The binder covers a patch of a Mycobacteriaceae O-methyltransferase where two helices lie near an exposed β-strand. The strand offers backbone hydrogen bonds, while the helices present a largely hydrophobic surface with charged residues around its rim.

Target sequence: MTNVLPLPQTAMVTLWCRASEARRRDGILDDPMAVGLVDSIDVDFGAFRLSADRQDLALRALAFDGCTRRYLDAHPKATVVALGEGMQTSFWRLDDGSVGHQFRWLTVDLPAITGLREHLLPPSPRMDTCAQSVLDFSWMDRVDNPDDGVFITAEGLLPYFEPADALRVIGECARRFPGGQMMFDLPPKSQARLARHRLWTVLRGGWPRTPFGLTVNELAALGHIVPGIRTVHDVPLPRGRGVLFDSLLQRTRGHAVHRPLRRFVGLNWPTIATLTLLEFDAGQ

Starting minibinder, 65 residues: MVTTYEPTDDAPNGEPGYRVTRYDPDADPDDPDGRETEFVPYSRMENSAFSPETLREFRRDTLGE

In silico complex, binder last:
Amino acid sequence: MTNVLPLPQTAMVTLWCRASEARRRDGILDDPMAVGLVDSIDVDFGAFRLSADRQDLALRALAFDGCTRRYLDAHPKATVVALGEGMQTSFWRLDDGSVGHQFRWLTVDLPAITGLREHLLPPSPRMDTCAQSVLDFSWMDRVDNPDDGVFITAEGLLPYFEPADALRVIGECARRFPGGQMMFDLPPKSQARLARHRLWTVLRGGWPRTPFGLTVNELAALGHIVPGIRTVHDVPLPRGRGVLFDSLLQRTRGHAVHRPLRRFVGLNWPTIATLTLLEFDAGQ
Amino acid sequence: MVTTYEPTDDAPNGEPGYRVTRYDPDADPDDPDGRETEFVPYSRMENSAFSPETLREFRRDTLGE
Repeated sequence: MTNVLPLPQTAMVTLWCRASEARRRDGILDDPMAVGLVDSIDVDFGAFRLSADRQDLALRALAFDGCTRRYLDAHPKATVVALGEGMQTSFWRLDDGSVGHQFRWLTVDLPAITGLREHLLPPSPRMDTCAQSVLDFSWMDRVDNPDDGVFITAEGLLPYFEPADALRVIGECARRFPGGQMMFDLPPKSQARLARHRLWTVLRGGWPRTPFGLTVNELAALGHIVPGIRTVHDVPLPRGRGVLFDSLLQRTRGHAVHRPLRRFVGLNWPTIATLTLLEFDAGQ
Repeated sequence: MVTTYEPTDDAPNGEPGYRVTRYDPDADPDDPDGRETEFVPYSRMENSAFSPETLREFRRDTLGE
């Protein structure tokens, strides 16, 4: 019997991976808030030890930060809406002066997560919280000044939705926030259809099912399917400390991995996540 | 490399589709050699991986169709 990690525990795994990367001397992410959270939470993160080397989660956070900074540079008073924010710490990474200190923040997540965030993280007069499902779109009414710009993040969220619900979130955001942008991650394009199946969850060690993913053709057509999308960007993960393909093969060298398998693994191990940035049409 | 997809109503061949652009986000944005652009007509798209039920549900619930 394979147990599926609860969604709150998946937030703890991603937090652990980010903090572990931030602790490294050669780490690619500077996130003292994530380190502080791990030290404060009464959870045995030792159960996630094998996840500690997952650089891809830190690279994802960097990519989201980069796109968010670019938007805030052009829209310094914009609201960032973090859908399903979990235990992410991006507000404090972004509040470093590089885009000023006038942007606003809205967390949308379930009460269990927003309660933990309120307990463990420092408040700010620029941060607000909406303790509800992302699918309850009344959170959109909490964006006070949408004309100043809106940047929506759905980091580690949409893959867990049924496809119609994920499309509905995207469509409502495009309709409600013209001139805004939205960023989300998805499973690798080559695995989008496979990731929808229950057997895939077993193969991933009990990680929750991810029924929503986009093939190359679906990504390309997203602006046609969903009204109000001007441009779809397929954003690559940033380069990390080294070539993941070579690093993986070096780790398995002493376990009887040989050159034919090395070439096969490299050819069939594309980027771990697909990053999508949407630009919405300007309103009427 | 970033790839972008832009729906276009006024295709060069009169056929609607998307403009696909590929560029290096770290390159000089004013370098004309730093961008590759092509047109892909909708008629060349394979069937969507979305089921017809998924698309009907989305259109009904979000678009009022």

Nothing here is measured in the lab: all structures and binding effects are computational predictions.

At the start, the binder's first strand pairs with the target's strand, T3 with target D234 and Y5 with target V232. The binder's F50, in a loop, and F58, in its helix, rest against the hydrophobic surface around target L167 and I225. Each variant is built on the best design so far and compared with it.

## Variant 1: F50→K

The binder carrying F50→K is predicted to underperform the starting design. The phenylalanine lies against target P163, L167, F212, L214, E218 and I225, and its backbone hydrogen-bonds to E218. Lysine finds no lasting contact, and the binder shifts on the target. A charged, flexible chain is probably a poor substitute for a ring in such greasy surroundings, and F50 stays.

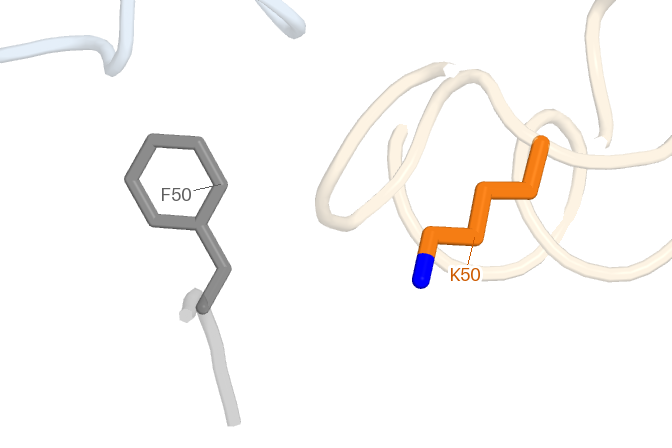
F50→K, with the old binder laid onto the new pose, the old side chain gray and the new one orange; target residues, blue in close-ups, are too distant to be drawn here. In every panel, a dashed line is a polar contact in that particular model; some don't hold up in repeat predictions, and the text doesn't count them.

## Variant 2: P7→K

After P7→K, the binder is expected to bind tighter. Proline, in the first strand, touches only target G223. Lysine lies along target G223 and I229 and hydrogen-bonds to the backbone of both, while its own backbone pairs with target R230. The binder's Y18 also gains hydrogen bonds to the target backbone at A220 and G223.

Lysine's long chain plausibly delivers its amino group to free carbonyls near the end of the target helix while letting the strand pairing extend. K7 is carried forward.

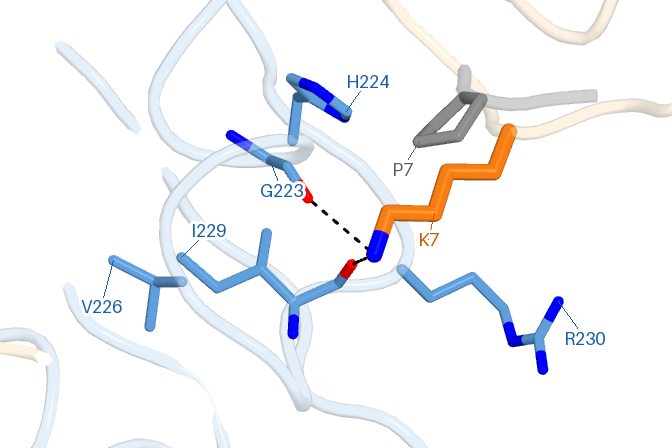
P7→K beside target G223, I229 and R230, with the old binder laid onto the new pose.

## Variant 3: Y5→F/F58→V

The predicted effect of Y5→F/F58→V is strongly unfavorable. Beforehand, the binder's Y5 sits against target A220 and V232, and its F58 against target L167, G171, I225 and V226. The variant cannot be placed reliably, so its contacts are unknown. Shrinking F58 may leave a hydrophobic gap, but the lost tyrosine hydroxyl could matter too. Neither mutation is kept.

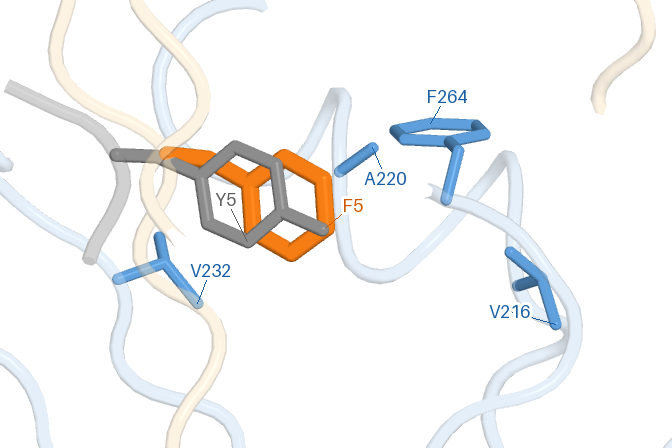
Y5→F with target V216, A220, V232 and F264.

## Variant 4: K7→I

With K7→I, computed binding comes out far weaker than for the best design so far. Isoleucine still touches target G223, but the hydrogen bonds to G223, I229 and R230 are gone. Farther off, the binder's F50 loses target P163 and F212. This single mutation suggests that a branched hydrocarbon cannot replace lysine's reach and polar tip, so K7 remains.

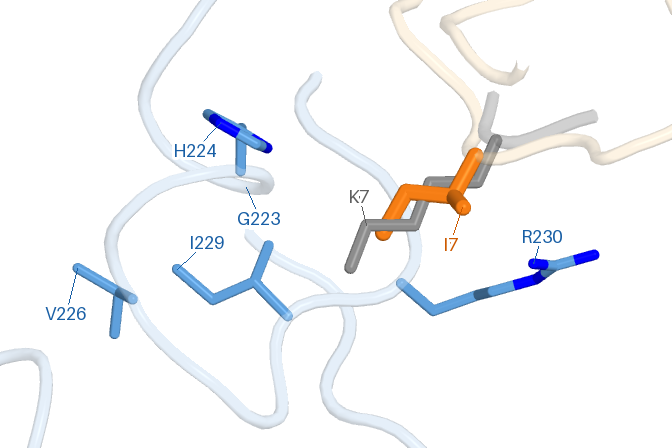
K7→I near target G223, I229 and R230.

## Variant 5: T3→Q/D33→S/S48→Y

Carrying T3→Q/D33→S/S48→Y, the binder is impaired in modelled binding. Q3 preserves the backbone pairing with target D234, and loop position 33 has no stable contact either way. The clearest change is at loop position 48, where serine's hydrogen bond to target E218 gives way to a tyrosine lying across E218, A221 and I225. That trade may be a poor one, though the three mutations cannot be separated. All are dropped.

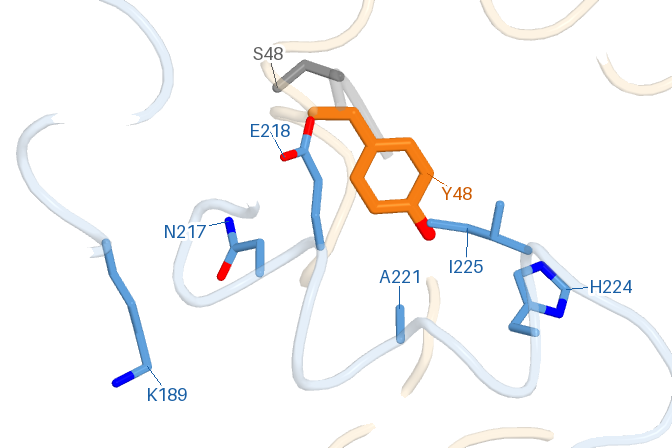
S48→Y among target residues including E218, A221 and I225.

## Variant 6: K7→T/R22→F/E46→R

This variant, with K7→T/R22→F/E46→R, falls short of the best design so far in predicted binding. Threonine hydrogen-bonds to the backbone of target H224 in place of lysine's links to G223, I229 and R230, and the binder's Y18 loses its bonds to target A220 and G223. Binder position 22 stays off the interface, and R46 only grazes target N217. Threonine's short reach is a plausible cause, although it is not tested alone. The variant is set aside.

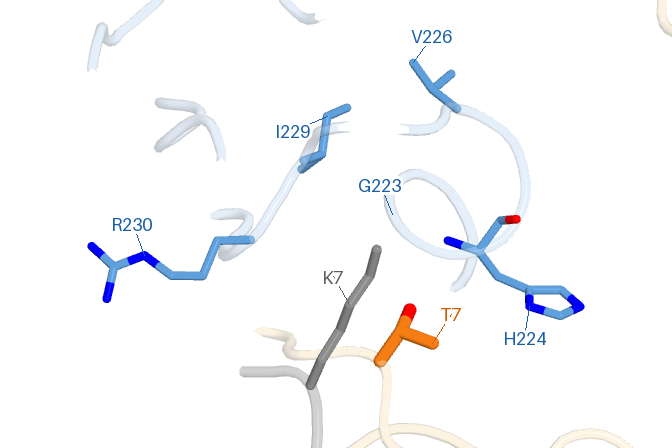
K7→T with target G223, H224, I229 and R230.

## Variant 7: K7→W/E38→D

After K7→W/E38→D, the binder is predicted to hold more loosely. Tryptophan leans on target H224 and makes none of lysine's hydrogen bonds, and the binder's Y18 again loses its bonds to target A220 and G223. Position 38, in the binder's third strand, has no persistent contact before or after. Bulk seems not to make up for the polar links, and both mutations are discarded.

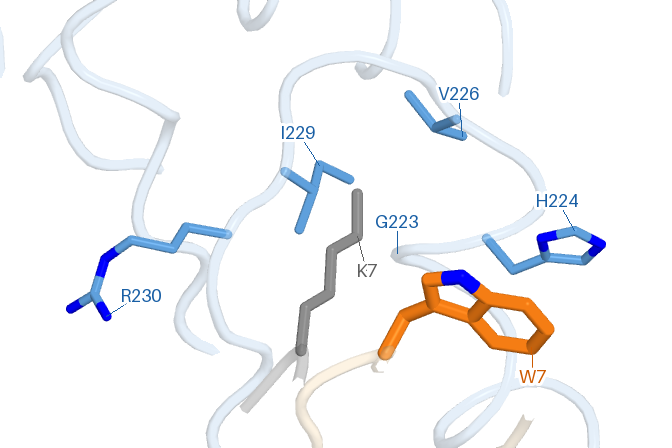
K7→W with target G223, H224, I229 and R230.

## Variant 8: E46→Y/T54→I

Against this target, E46→Y/T54→I is computed to be highly unfavorable. Loop residue E46 only brushes target N217, E218 and A221, and tyrosine gives up even that. In the binder's helix, I54 adds target P163 to its contact with A164, but L55 loses target I225 and F50 loses target L222.

The binder's E57 also ends up near target D165, pairing like charges. Repulsion and disturbed packing may both contribute, but neither mutation can be singled out, and neither is retained.

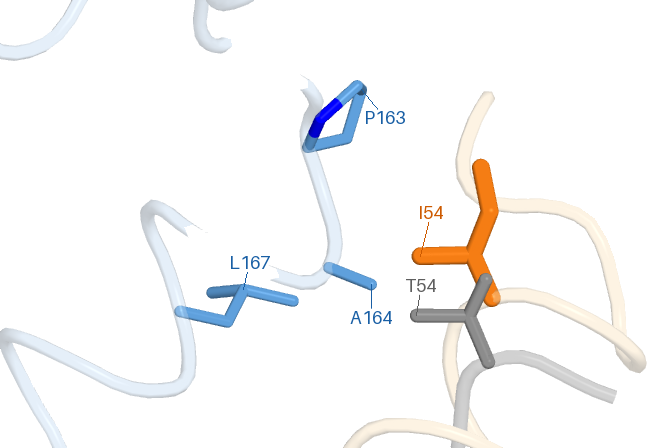
T54→I next to target P163, A164 and L167.

## Variant 9: V40→L/M45→V/E57→R

With V40→L/M45→V/E57→R, predicted binding comes out stronger. E57 has no stable partner in the best design so far, whereas arginine rests on target A164 and forms a salt bridge with D165. The binder's L40 just reaches target A220, and loop position 45 moves from target A220 to A221.

Matching the target's acidic rim with a positive charge is an appealing explanation, though the gain belongs to the trio. All three are carried forward.

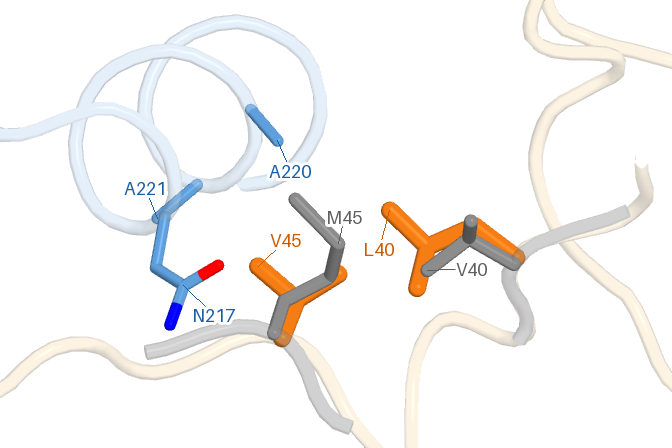
M45→V and V40→L with target N217, A220 and A221.

## Variant 10: E46→D/N47→I

Carrying E46→D/N47→I, the binder improves in modelled binding. Little changes in the loop itself: D46 skims target A221, and position 47 contacts target I225 as before. Isoleucine may suit that hydrophobic neighbor better than asparagine does.

The new contacts appear in the binder's first strand, where T3 meets target V216, and Y5 touches target L219 and hydrogen-bonds to the V216 backbone. The local contacts do not explain this distant change. Both mutations are kept.

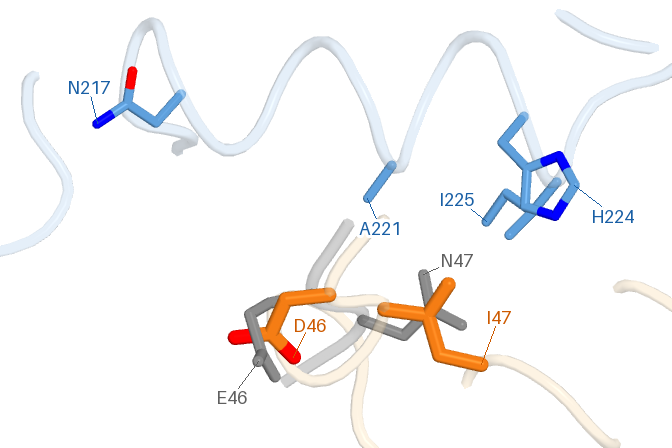
N47→I and E46→D with target N217, A221, H224 and I225.

## Variant 11: Y5→G/L40→F

The binder bearing Y5→G/L40→F is predicted to fall far behind the best design so far. Its Y5 normally lies against target L219, A220 and V232 and bonds to V216, while its L40 scarcely reaches A220. No dependable bound structure emerges for the variant. Glycine removes the side chain and tends to destabilize strands, which could explain the loss, but F40 may share responsibility. The pair is rejected.

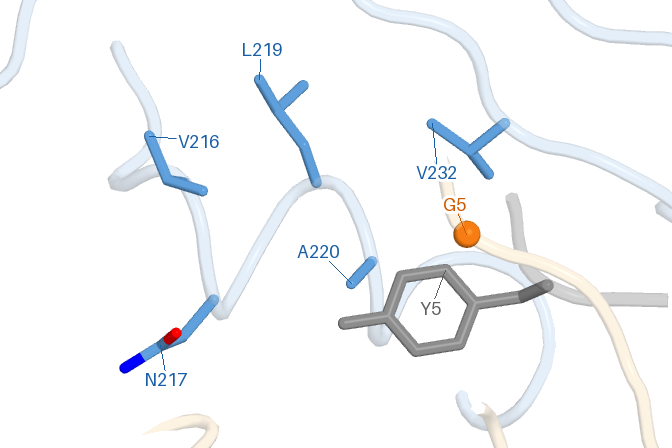
Y5→G with target V216, L219, A220 and V232.

## Variant 12: L40→F/T54→S

After L40→F/T54→S, the binder is expected to bind much more loosely. F40 loses leucine's light touch on target A220. Serine, a methyl group smaller than threonine, keeps only a faint contact with target P163 and A164. The binder's Y5 and K7 also lose their hydrogen bonds to target V216 and G223, respectively, and a new salt bridge from K7 to target D281 apparently does not compensate. Either mutation could be responsible, so L40 and T54 both stay.

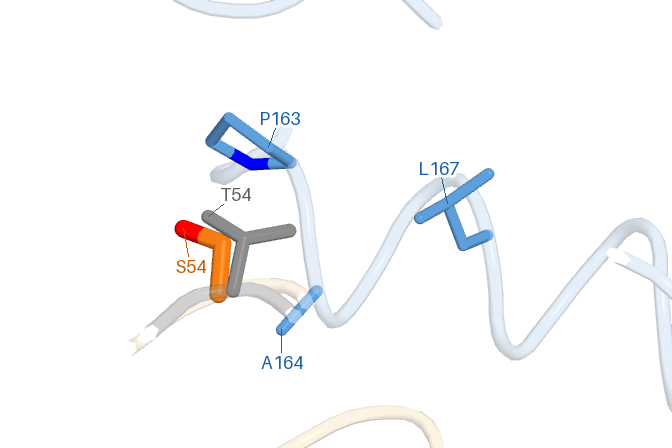
T54→S next to target P163, A164 and L167.

## Variant 13: Y18→S/L63→M

The prediction for Y18→S/L63→M is sharply unfavorable. From the binder's second strand, Y18 covers target A220 and G223 and hydrogen-bonds to the backbone of A220 and H224. Serine hardly reaches A220, and the first strand loses its bonds to target V216 and G223. Since M63 keeps leucine's contact with target P227, the missing tyrosine is the likelier cause, though it is not isolated. Neither mutation is adopted.

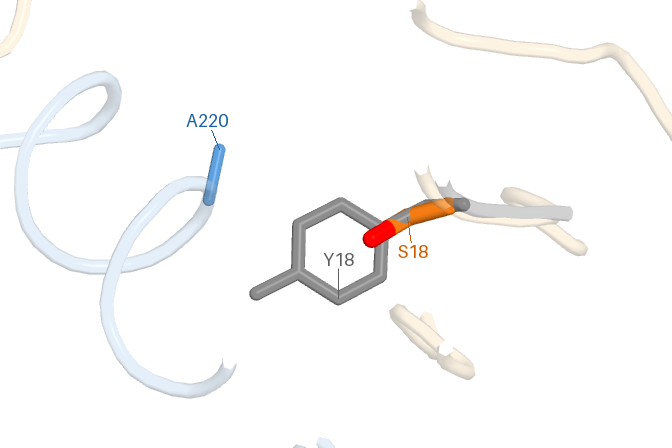
Y18→S near target A220, with the old binder laid onto the new pose.

## Variant 14: K7→F/F50→Y/F58→L

With K7→F/F50→Y/F58→L, computed binding comes out far weaker, and the binder's position is too uncertain to read contacts from. Phenylalanine cannot make K7's side-chain bonds to target G223 and I229. Tyrosine adds a hydroxyl to a ring surrounded by target L167, F212, L214 and L222, and leucine offers less surface than F58 to target I225 and V226. Any of these could hurt, and none is kept.

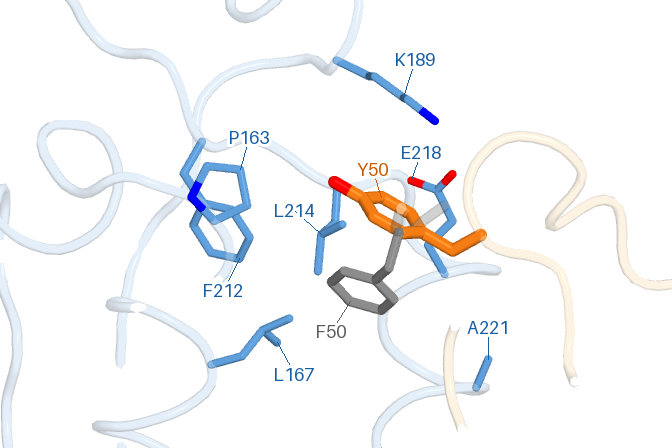
F50→Y among target residues including L167, F212 and L214.

## The final design

The best design overall is variant 10, which carries P7→K/V40→L/M45→V/E46→D/N47→I/E57→R relative to the start. It is predicted to bind far better than the starting design, with a confidently modelled interface.

Final sequence: MVTTYEKTDDAPNGEPGYRVTRYDPDADPDDPDGRETEFLPYSRVDISAFSPETLRRFRRDTLGE

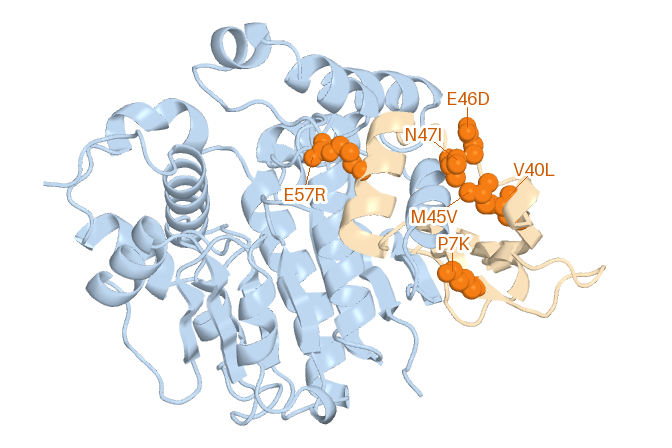
The whole final complex, with the target pale blue, the binder pale orange and the side chains that differ from the start as orange spheres.

## What this target wants

The predictions favor a binder strand that pairs with target R230, V232 and D234 through positions 7, 5 and 3. Lysine at position 7 has the most direct support, probably because it reaches the target backbone at G223 and I229. Tyrosines at binder positions 5 and 18 combine packing around target A220 with further hydrogen bonds to the backbone.

On the helices, the predictions favor phenylalanines at binder positions 50 and 58 against target L167 and I225, with I47 nearby, T54 on target P163 and A164, and a positive R57 facing target D165. Apart from positions 7 and 50, these preferences rest on mutations made in groups.

The changes to avoid, by the same predictions, are a lysine at binder position 50, a proline, branched or aromatic residue at 7, and, more tentatively, smaller side chains at 5, 18, 54 or 58 and a phenylalanine at 40.